The target is a protein-tyrosine-phosphatase from Alphaproteobacteria.

Target sequence: MSIGVLFVSTGGICRAPMAAGVFRTFATRARIEDRFDIAAVGTFDGHAGEPPSLLAFEVAQRRGYDVPVAPVRPLRPEDLSRYDHLIAMDRSTLAALRWMAPSGRTDLPQLLMRHVPQAAAIDIVDPYGGTAEDYERALDLIEKGCAGLMMTIVSNGNPSLQGKIHEDLP

Starting minibinder: GLSPSARAILAKEEKVQEALNSLDDEDAAAILTVVNVMARGGDPYTDEELEEIVRDLAAGVQEGLDIPRVLAKKKQELREERERNQ

Predicted structure:
Amino acid sequence: MSIGVLFVSTGGICRAPMAAGVFRTFATRARIEDRFDIAAVGTFDGHAGEPPSLLAFEVAQRRGYDVPVAPVRPLRPEDLSRYDHLIAMDRSTLAALRWMAPSGRTDLPQLLMRHVPQAAAIDIVDPYGGTAEDYERALDLIEKGCAGLMMTIVSNGNPSLQGKIHEDLP
Amino acid sequence: GLSPSARAILAKEEKVQEALNSLDDEDAAAILTVVNVMARGGDPYTDEELEEIVRDLAAGVQEGLDIPRVLAKKKQELREERERNQ
Repeated sequence: MSIGVLFVSTGGICRAPMAAGVFRTFATRARIEDRFDIAAVGTFDGHAGEPPSLLAFEVAQRRGYDVPVAPVRPLRPEDLSRYDHLIAMDRSTLAALRWMAPSGRTDLPQLLMRHVPQAAAIDIVDPYGGTAEDYERALDLIEKGCAGLMMTIVSNGNPSLQGKIHEDLP
Repeated sequence: GLSPSARAILAKEEKVQEALNSLDDEDAAAILTVVNVMARGGDPYTDEELEEIVRDLAAGVQEGLDIPRVLAKKKQELREERERNQ
């Protein structure tokens, strides 16, 4: 049975795809990728049908992360019931997800950076329209967040996975 | 914050903008996110229904109410109204 992980950002072409790529790569290195159903969506539909940002793809690939090239899609209300983990890149998206969540799931959405102990930043700034350096800064945070998220999921539901993941994460 | 394209789309709705003007940027962005998502799905809300949702959410935020409950109540009201109109 798969563990559903949905990464949510505004446009869906920068932060969420990078997070999905990083998380999937960590799962592959730990040989548990088949345990996850990983997706990325945007809250606005202005980029629906577009591939992820070229800079997001290039920056992530230089670090060995394989950003999915599939066209991005907008978040649908049904998604809020379908995933085990709803992961927001910033606080405004988190608030919206919690407001829309079905009864009994209002605490399920979480910020990615909540999974990083003593994180200096709680929002991951949208790099869209910026430089490669802006994407690098976002990816630095995304790496830490995805590592923390993986540890949270393993600790809460799959004790047998802890040893493998701990050794393979950055 | 909202993407530039999201702000441009929603700036044309005077009633939506008036409801949002007194809120801080983070809350306004969250309400606009809700509106964008609720406009989609298998049975999407109309523009008029979305305006009602915005006004209820904005008032709820200003009053410090439990916003998931405000939204759930509004959705139920709109569902009942649709059933009466079938």

All the structures and binding outcomes below were computed, and none was measured.

## Step 1: positions 37 and 71

Binder valine 37 went to threonine and leucine 71 to aspartate. Both had touched the target's Met100, and Val37 also met its Leu75 and Pro77. In silico, the pair sharply lowered affinity relative to the start. No reliable binding pose emerged, probably because polar groups suited this greasy patch poorly.

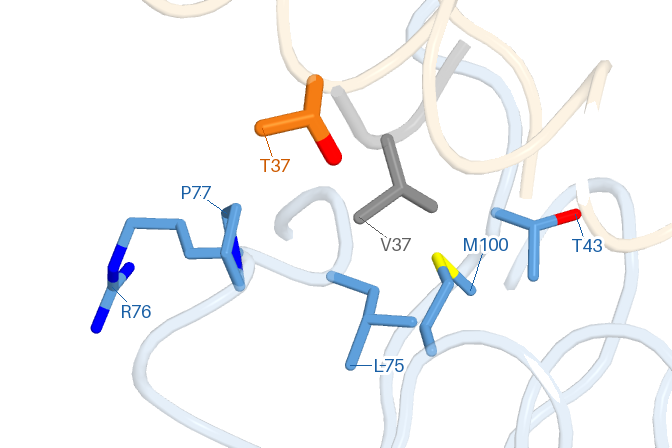
Valine 37 to threonine, overlaid on the earlier pose near target Leu75, Pro77 and Met100, with the old side chain gray, the new one orange and the target blue. These views use one predicted model apiece and draw its polar contacts as dashes; the text follows the consensus of the predictions, so the two can differ.

## Step 2: positions 26 and 67

Glutamate 26 became methionine and isoleucine 67 became glutamate. Glu26 had lain against the target's Arg91 and Ser92, forming a salt bridge with the arginine, while Ile67 touched its Trp99. For this binder, the edits were predicted to hinder binding badly. The complex was left uncertain. Losing the bridge or putting a charge against the tryptophan could each have been responsible.

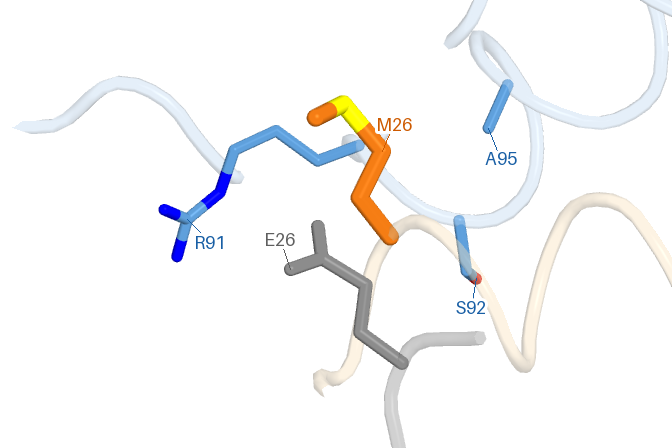
Glutamate 26 to methionine, overlaid on the earlier pose by target Arg91 and Ser92.

## Step 3: position 30

Alanine 30, which rested on the target's Ala96 and Trp99, became lysine. Scoring suggested essentially unchanged binding, and the edit was not kept. The lysine reached target Ala95 and still touched Trp99. Binder Arg40 gained a salt bridge to target Asp45 while Glu26 lost its own, so gains and losses may have cancelled.

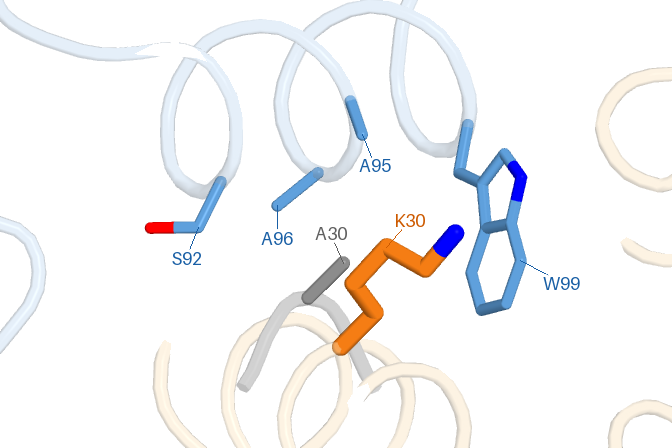
Alanine 30 to lysine, with target Ala95, Ala96 and Trp99.

## Step 4: positions 34 and 40

Valine 34 went to isoleucine and arginine 40 to phenylalanine. Val34 had touched the target's Ala96, Trp99 and Met100. Arg40 had leaned on its Pro74 and hydrogen-bonded to the backbone of its Thr43 and Leu75. In silico, affinity fell. Ile34 kept the same partners, and Phe40 lay against target Asp45 and Pro74. The ring could not make arginine's hydrogen bonds, a likely cost, though the Glu26 bridge also disappeared.

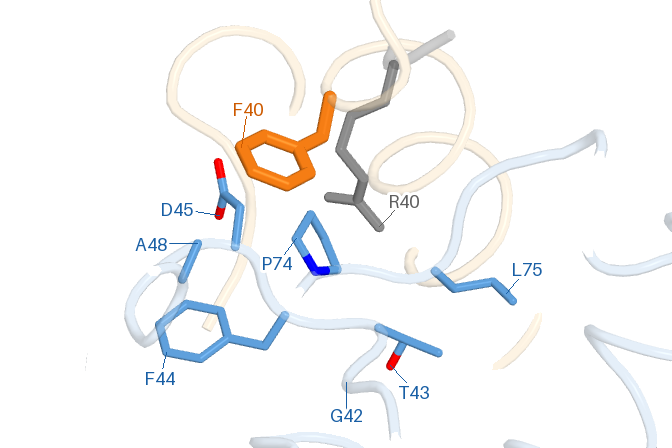
Arginine 40 to phenylalanine, with target Thr43, Asp45, Pro74 and Leu75.

## Step 5: positions 2 and 6

Leucine 2, which touched the target's Phe44, became lysine, and alanine 6, which had no lasting contact, became valine. The pair was predicted to be binding-neutral and was dropped. Neither new residue held onto the target, and binder Arg40 again bridged to target Asp45. The leucine's contact seemed dispensable.

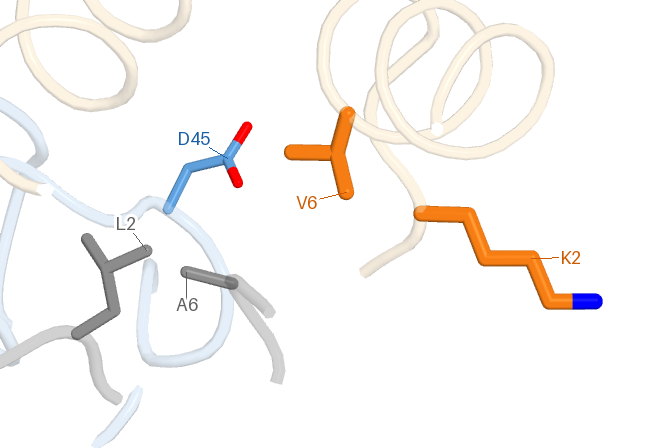
Leucine 2 to lysine and alanine 6 to valine near target Asp45, with the old binder overlaid on the new pose.

## Step 6: positions 26 and 34

Glutamate 26, the partner of target Arg91, became lysine. Valine 34, beside target Ala96, Trp99 and Met100, became glutamine. Scoring suggested much poorer binding. With no dependable pose, I could only infer that lysine repelled the arginine, that the polar amide disliked its hydrophobic surroundings, or both.

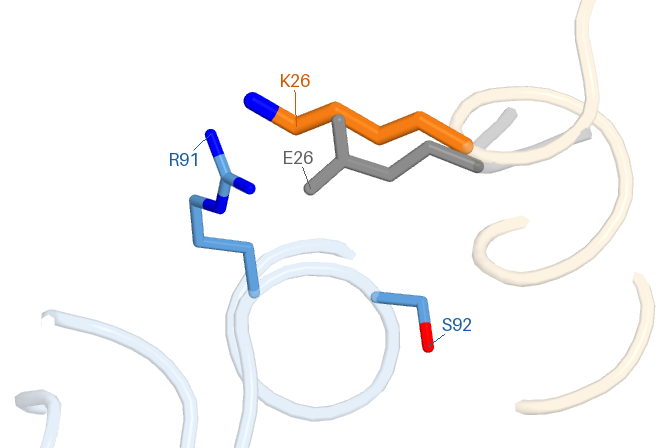
Glutamate 26 to lysine, overlaid on the earlier pose by target Arg91 and Ser92.

## Step 7: positions 26 and 68

Glutamate 26 went to tryptophan, giving up the charge facing target Arg91. Proline 68, which touched target Trp99 and Thr106, went to glutamine. In silico, affinity dropped steeply. The binder's placement was doubtful, and the loss of either the salt bridge or proline's compact ring might explain it.

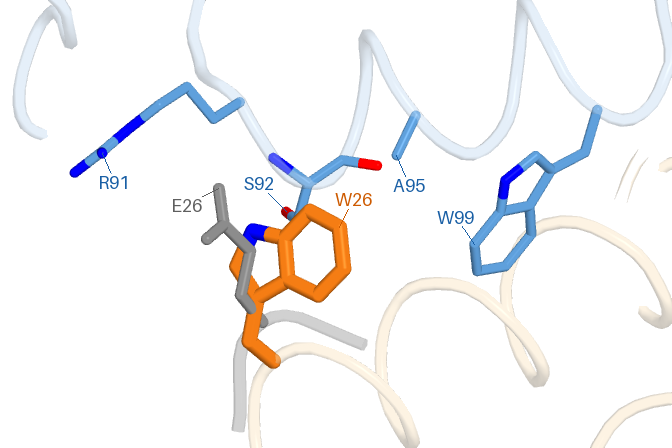
Glutamate 26 to tryptophan, with target Arg91, Ser92, Ala95 and Trp99.

## Step 8: positions 40 and 71

Arginine 40, bonded to the backbone of target Thr43 and Leu75, became tyrosine. Leucine 71, against target Met100, became methionine. For this binder, the pair was predicted to hinder binding. No trustworthy pose resulted. Methionine preserved the hydrophobic character, so I suspected the missing arginine, without being able to separate the two.

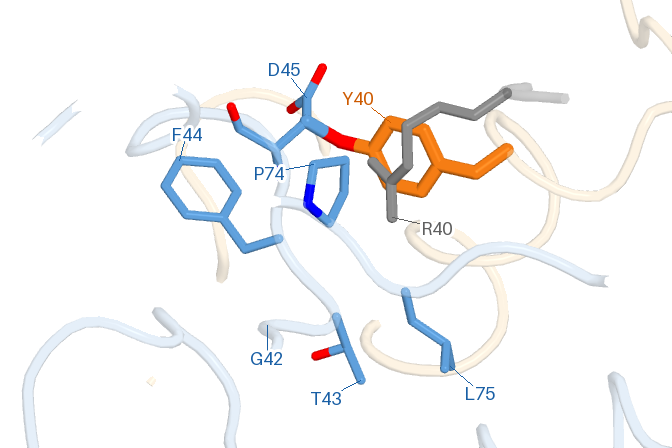
Arginine 40 to tyrosine, with target Thr43, Asp45, Pro74 and Leu75.

## Step 9: positions 26 and 31

Glutamate 26, paired with target Arg91, became aspartate, and isoleucine 31, on target Trp99, became leucine. Scoring suggested far poorer binding, and the pose was unresolved. Both edits were conservative, so geometry may have mattered: aspartate is one carbon shorter, and leucine branches at a different point.

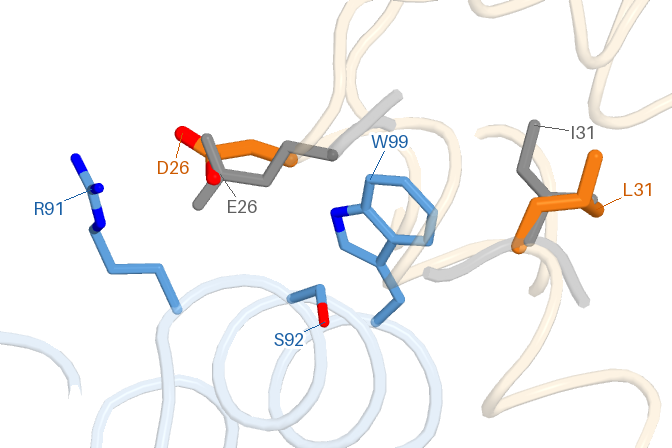
Glutamate 26 to aspartate and isoleucine 31 to leucine, overlaid on the earlier pose by target Arg91, Ser92 and Trp99.

## Step 10: positions 33 and 42

Threonine 33, which sat against the target's Thr43 and Ala96, became phenylalanine. Binder glycine 42, which grazed target Glu78, became tyrosine. In silico, the pair lowered affinity. There was no convincing pose, perhaps because one or both rings crowded a site that had held a small residue.

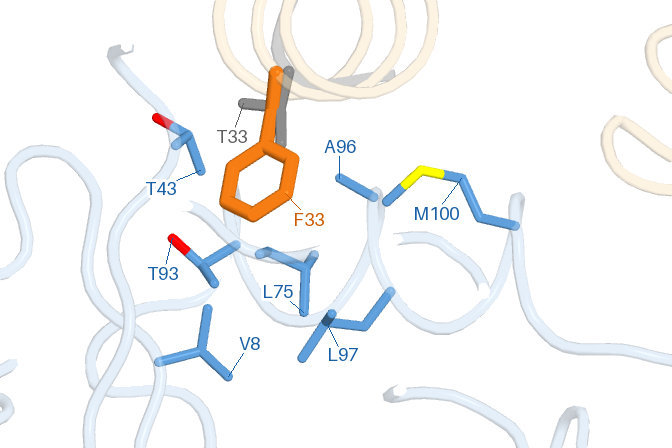
Threonine 33 to phenylalanine, with target Thr43, Leu75, Ala96 and Met100.

## Step 11: position 42

Binder glycine 42, at the fringe of target Glu78, went to glutamate. For this binder, the edit was predicted to help binding, and the variant replaced the start as the best design so far. Glu42 made a backbone hydrogen bond to Glu78, which apparently outweighed bringing two negative charges close together.

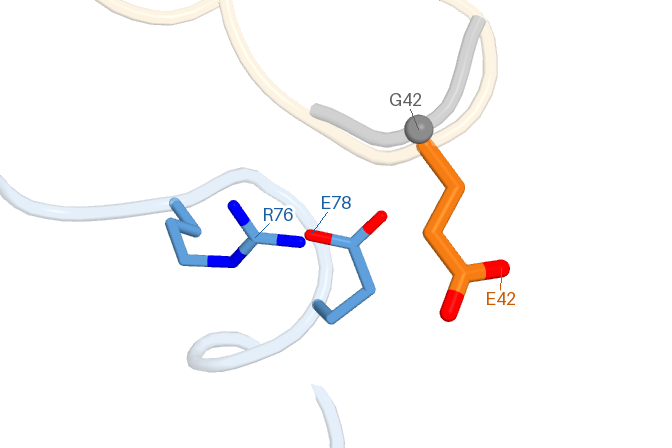
Glycine 42 to glutamate, with target Arg76 and Glu78.

## Step 12: positions 29 and 61

Alanine 29, which only brushed target Ser92, became arginine, and valine 61, on target Trp99, became isoleucine. Scoring suggested better binding than the best design so far, and both were carried forward. The contact partners stayed the same. Isoleucine's extra carbon may have fitted the tryptophan more snugly, but neither edit was tested alone.

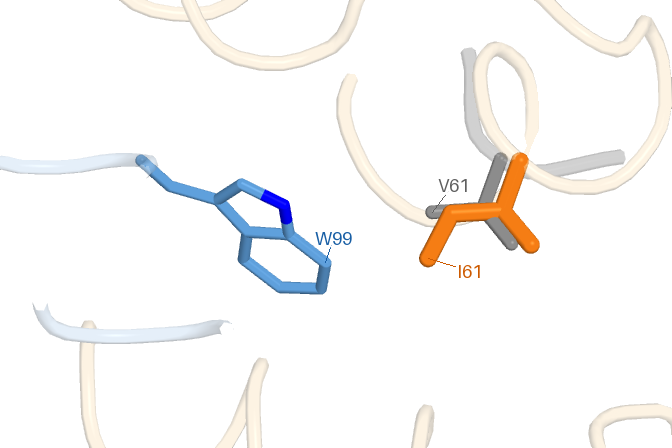
Valine 61 to isoleucine, with target Trp99.

## Step 13: position 40

Arginine 40, still bonded to the backbone of target Thr43 and Leu75, became asparagine. In silico, this lowered affinity. Asn40 touched target Asp45 and Pro74 but made neither hydrogen bond, probably for lack of reach. As a lone edit, it showed that the arginine itself mattered to the prediction.

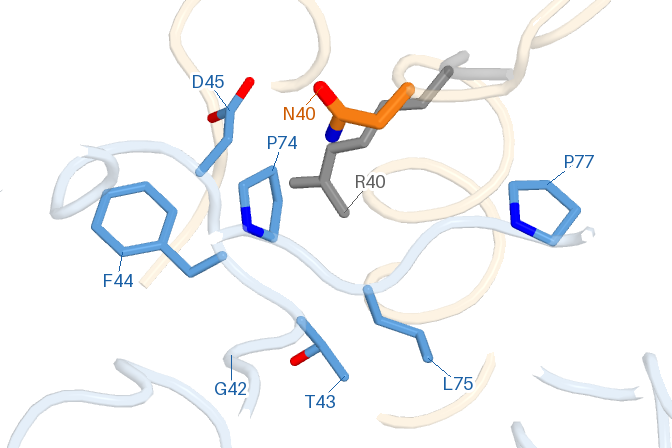
Arginine 40 to asparagine, with target Thr43, Asp45, Pro74 and Leu75.

## Step 14: positions 7 and 65

Arginine 7 went to alanine and leucine 65 to lysine. Neither had been in regular contact with the target. The pair was predicted to help binding and joined the best design so far. The new residues also stayed off the target, while binder Arg40 gained the bridge to target Asp45. That bridge had appeared in steps 3 and 5 without a net benefit, so the contacts did not fully explain the gain.

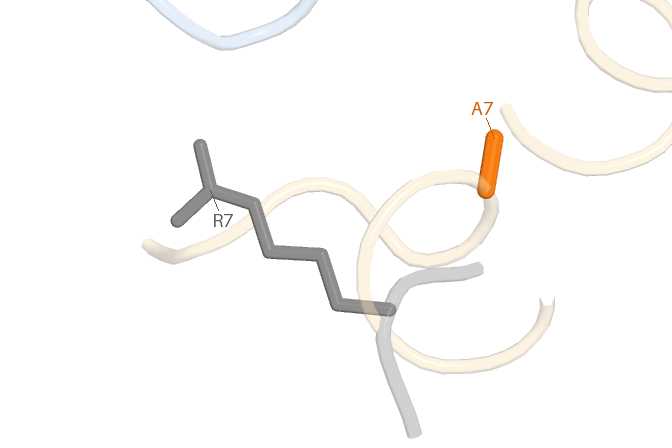
Arginine 7 to alanine, with the old binder overlaid on the new pose and no target residue close enough to draw.

## Step 15: positions 4 and 40

Proline 4, which skimmed target Asp45, became valine. Arginine 40, now holding Asp45 as well as the target backbone, became glutamate. Scoring suggested poorer binding. Val4 made no lasting contact. Glu40 lost the hydrogen bonds and sat beside Asp45, likely turning attraction into repulsion.

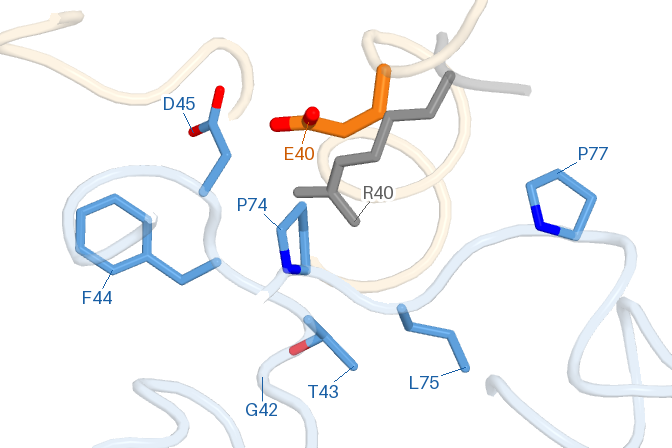
Arginine 40 to glutamate, with target Thr43, Asp45, Pro74 and Leu75.

## Step 16: position 40

Arginine 40 went to asparagine again, this time in a design where it also bridged to target Asp45. In silico, affinity fell sharply. Asn40 merely rested on Asp45 and Pro74, and a new bridge from binder Glu42 to target Arg76 did not compensate. The penalty may have exceeded that of step 13 because the arginine now had more to lose.

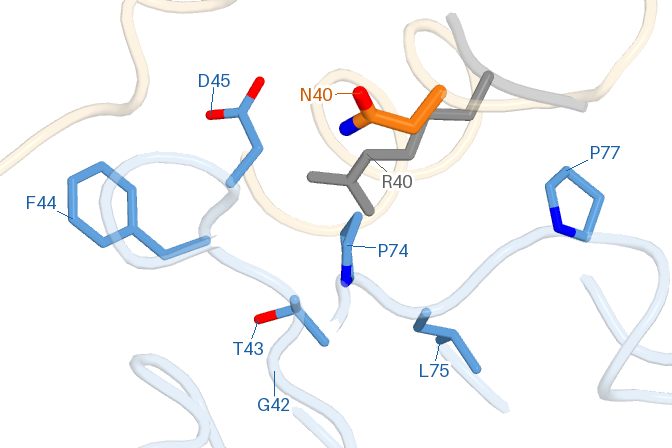
Arginine 40 to asparagine, with target Thr43, Asp45, Pro74 and Leu75.

## Step 17: positions 37 and 41

Valine 37, against target Leu75, Pro77 and Met100, became threonine. Glycine 41, lightly touching target Arg76, Pro77 and Glu78, became alanine. For this binder, the pair was predicted to hinder binding severely. Thr37 kept its neighbors and added Arg76, and Ala41 pressed on Pro77. A hydroxyl in a greasy site would fit both this result and step 1, although alanine might also have strained the binder's loop.

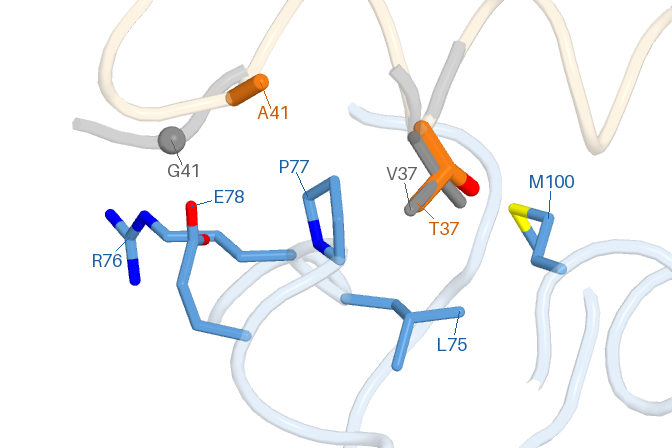
Valine 37 to threonine and glycine 41 to alanine, with target Leu75, Arg76, Pro77, Glu78 and Met100.

## Step 18: position 60

Glycine 60, in a binder helix with no stable target contact, became alanine. Scoring suggested about the same binding, so the edit was left out. Alanine generally suits helices, but here it added nothing at the interface.

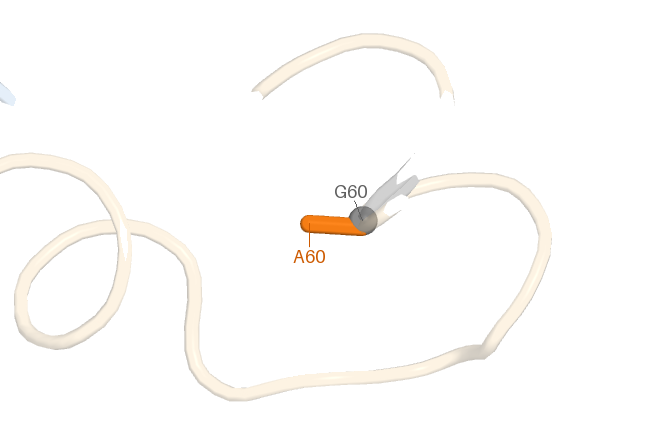
Glycine 60 to alanine, with no target residue close enough to draw.

## The final design

The best design overall came from step 14. It carried arginine 7 to alanine, alanine 29 to arginine, glycine 42 to glutamate, valine 61 to isoleucine and leucine 65 to lysine. It was predicted to bind far better than the start, with a confidently modelled interface.

Final sequence: GLSPSAAAILAKEEKVQEALNSLDDEDARAILTVVNVMARGEDPYTDEELEEIVRDLAAGIQEGKDIPRVLAKKKQELREERERNQ

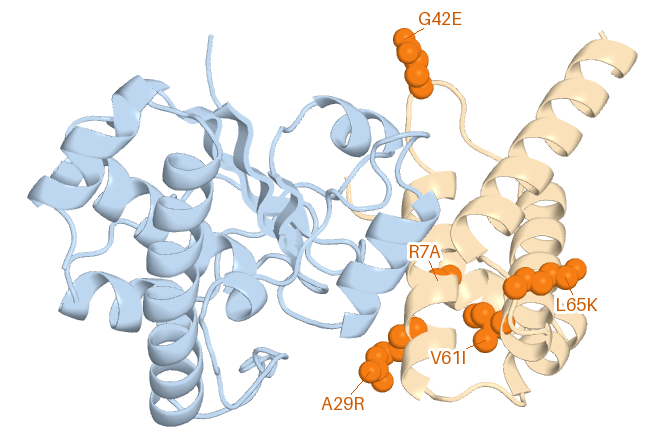
The final complex, with the target pale blue, the binder pale orange and the side chains that differ from the start as orange spheres.

## What the target wanted

The predictions favored a hydrophobic face over the target's Trp99 and Met100. Binder Ala30, Ile31, Ile61, Ile67, Pro68 and Leu71 covered the tryptophan, while Val34, Val37, Met38 and Leu71 covered the methionine. The modestly sized Thr33 fitted against target Thr43 and Ala96.

Around that face, they favored glutamate at binder position 26 for target Arg91, and arginine at 40 for target Asp45 and the backbone of Thr43 and Leu75. Glutamate at 42 added a backbone hydrogen bond to target Glu78.

The clearest thing to avoid was replacing Arg40. Designs also fared worse in the predictions when they replaced Glu26, put polar groups at 34, 37, 67, 68 or 71, or put aromatic rings at 33 and 42, though all of that evidence came from paired edits.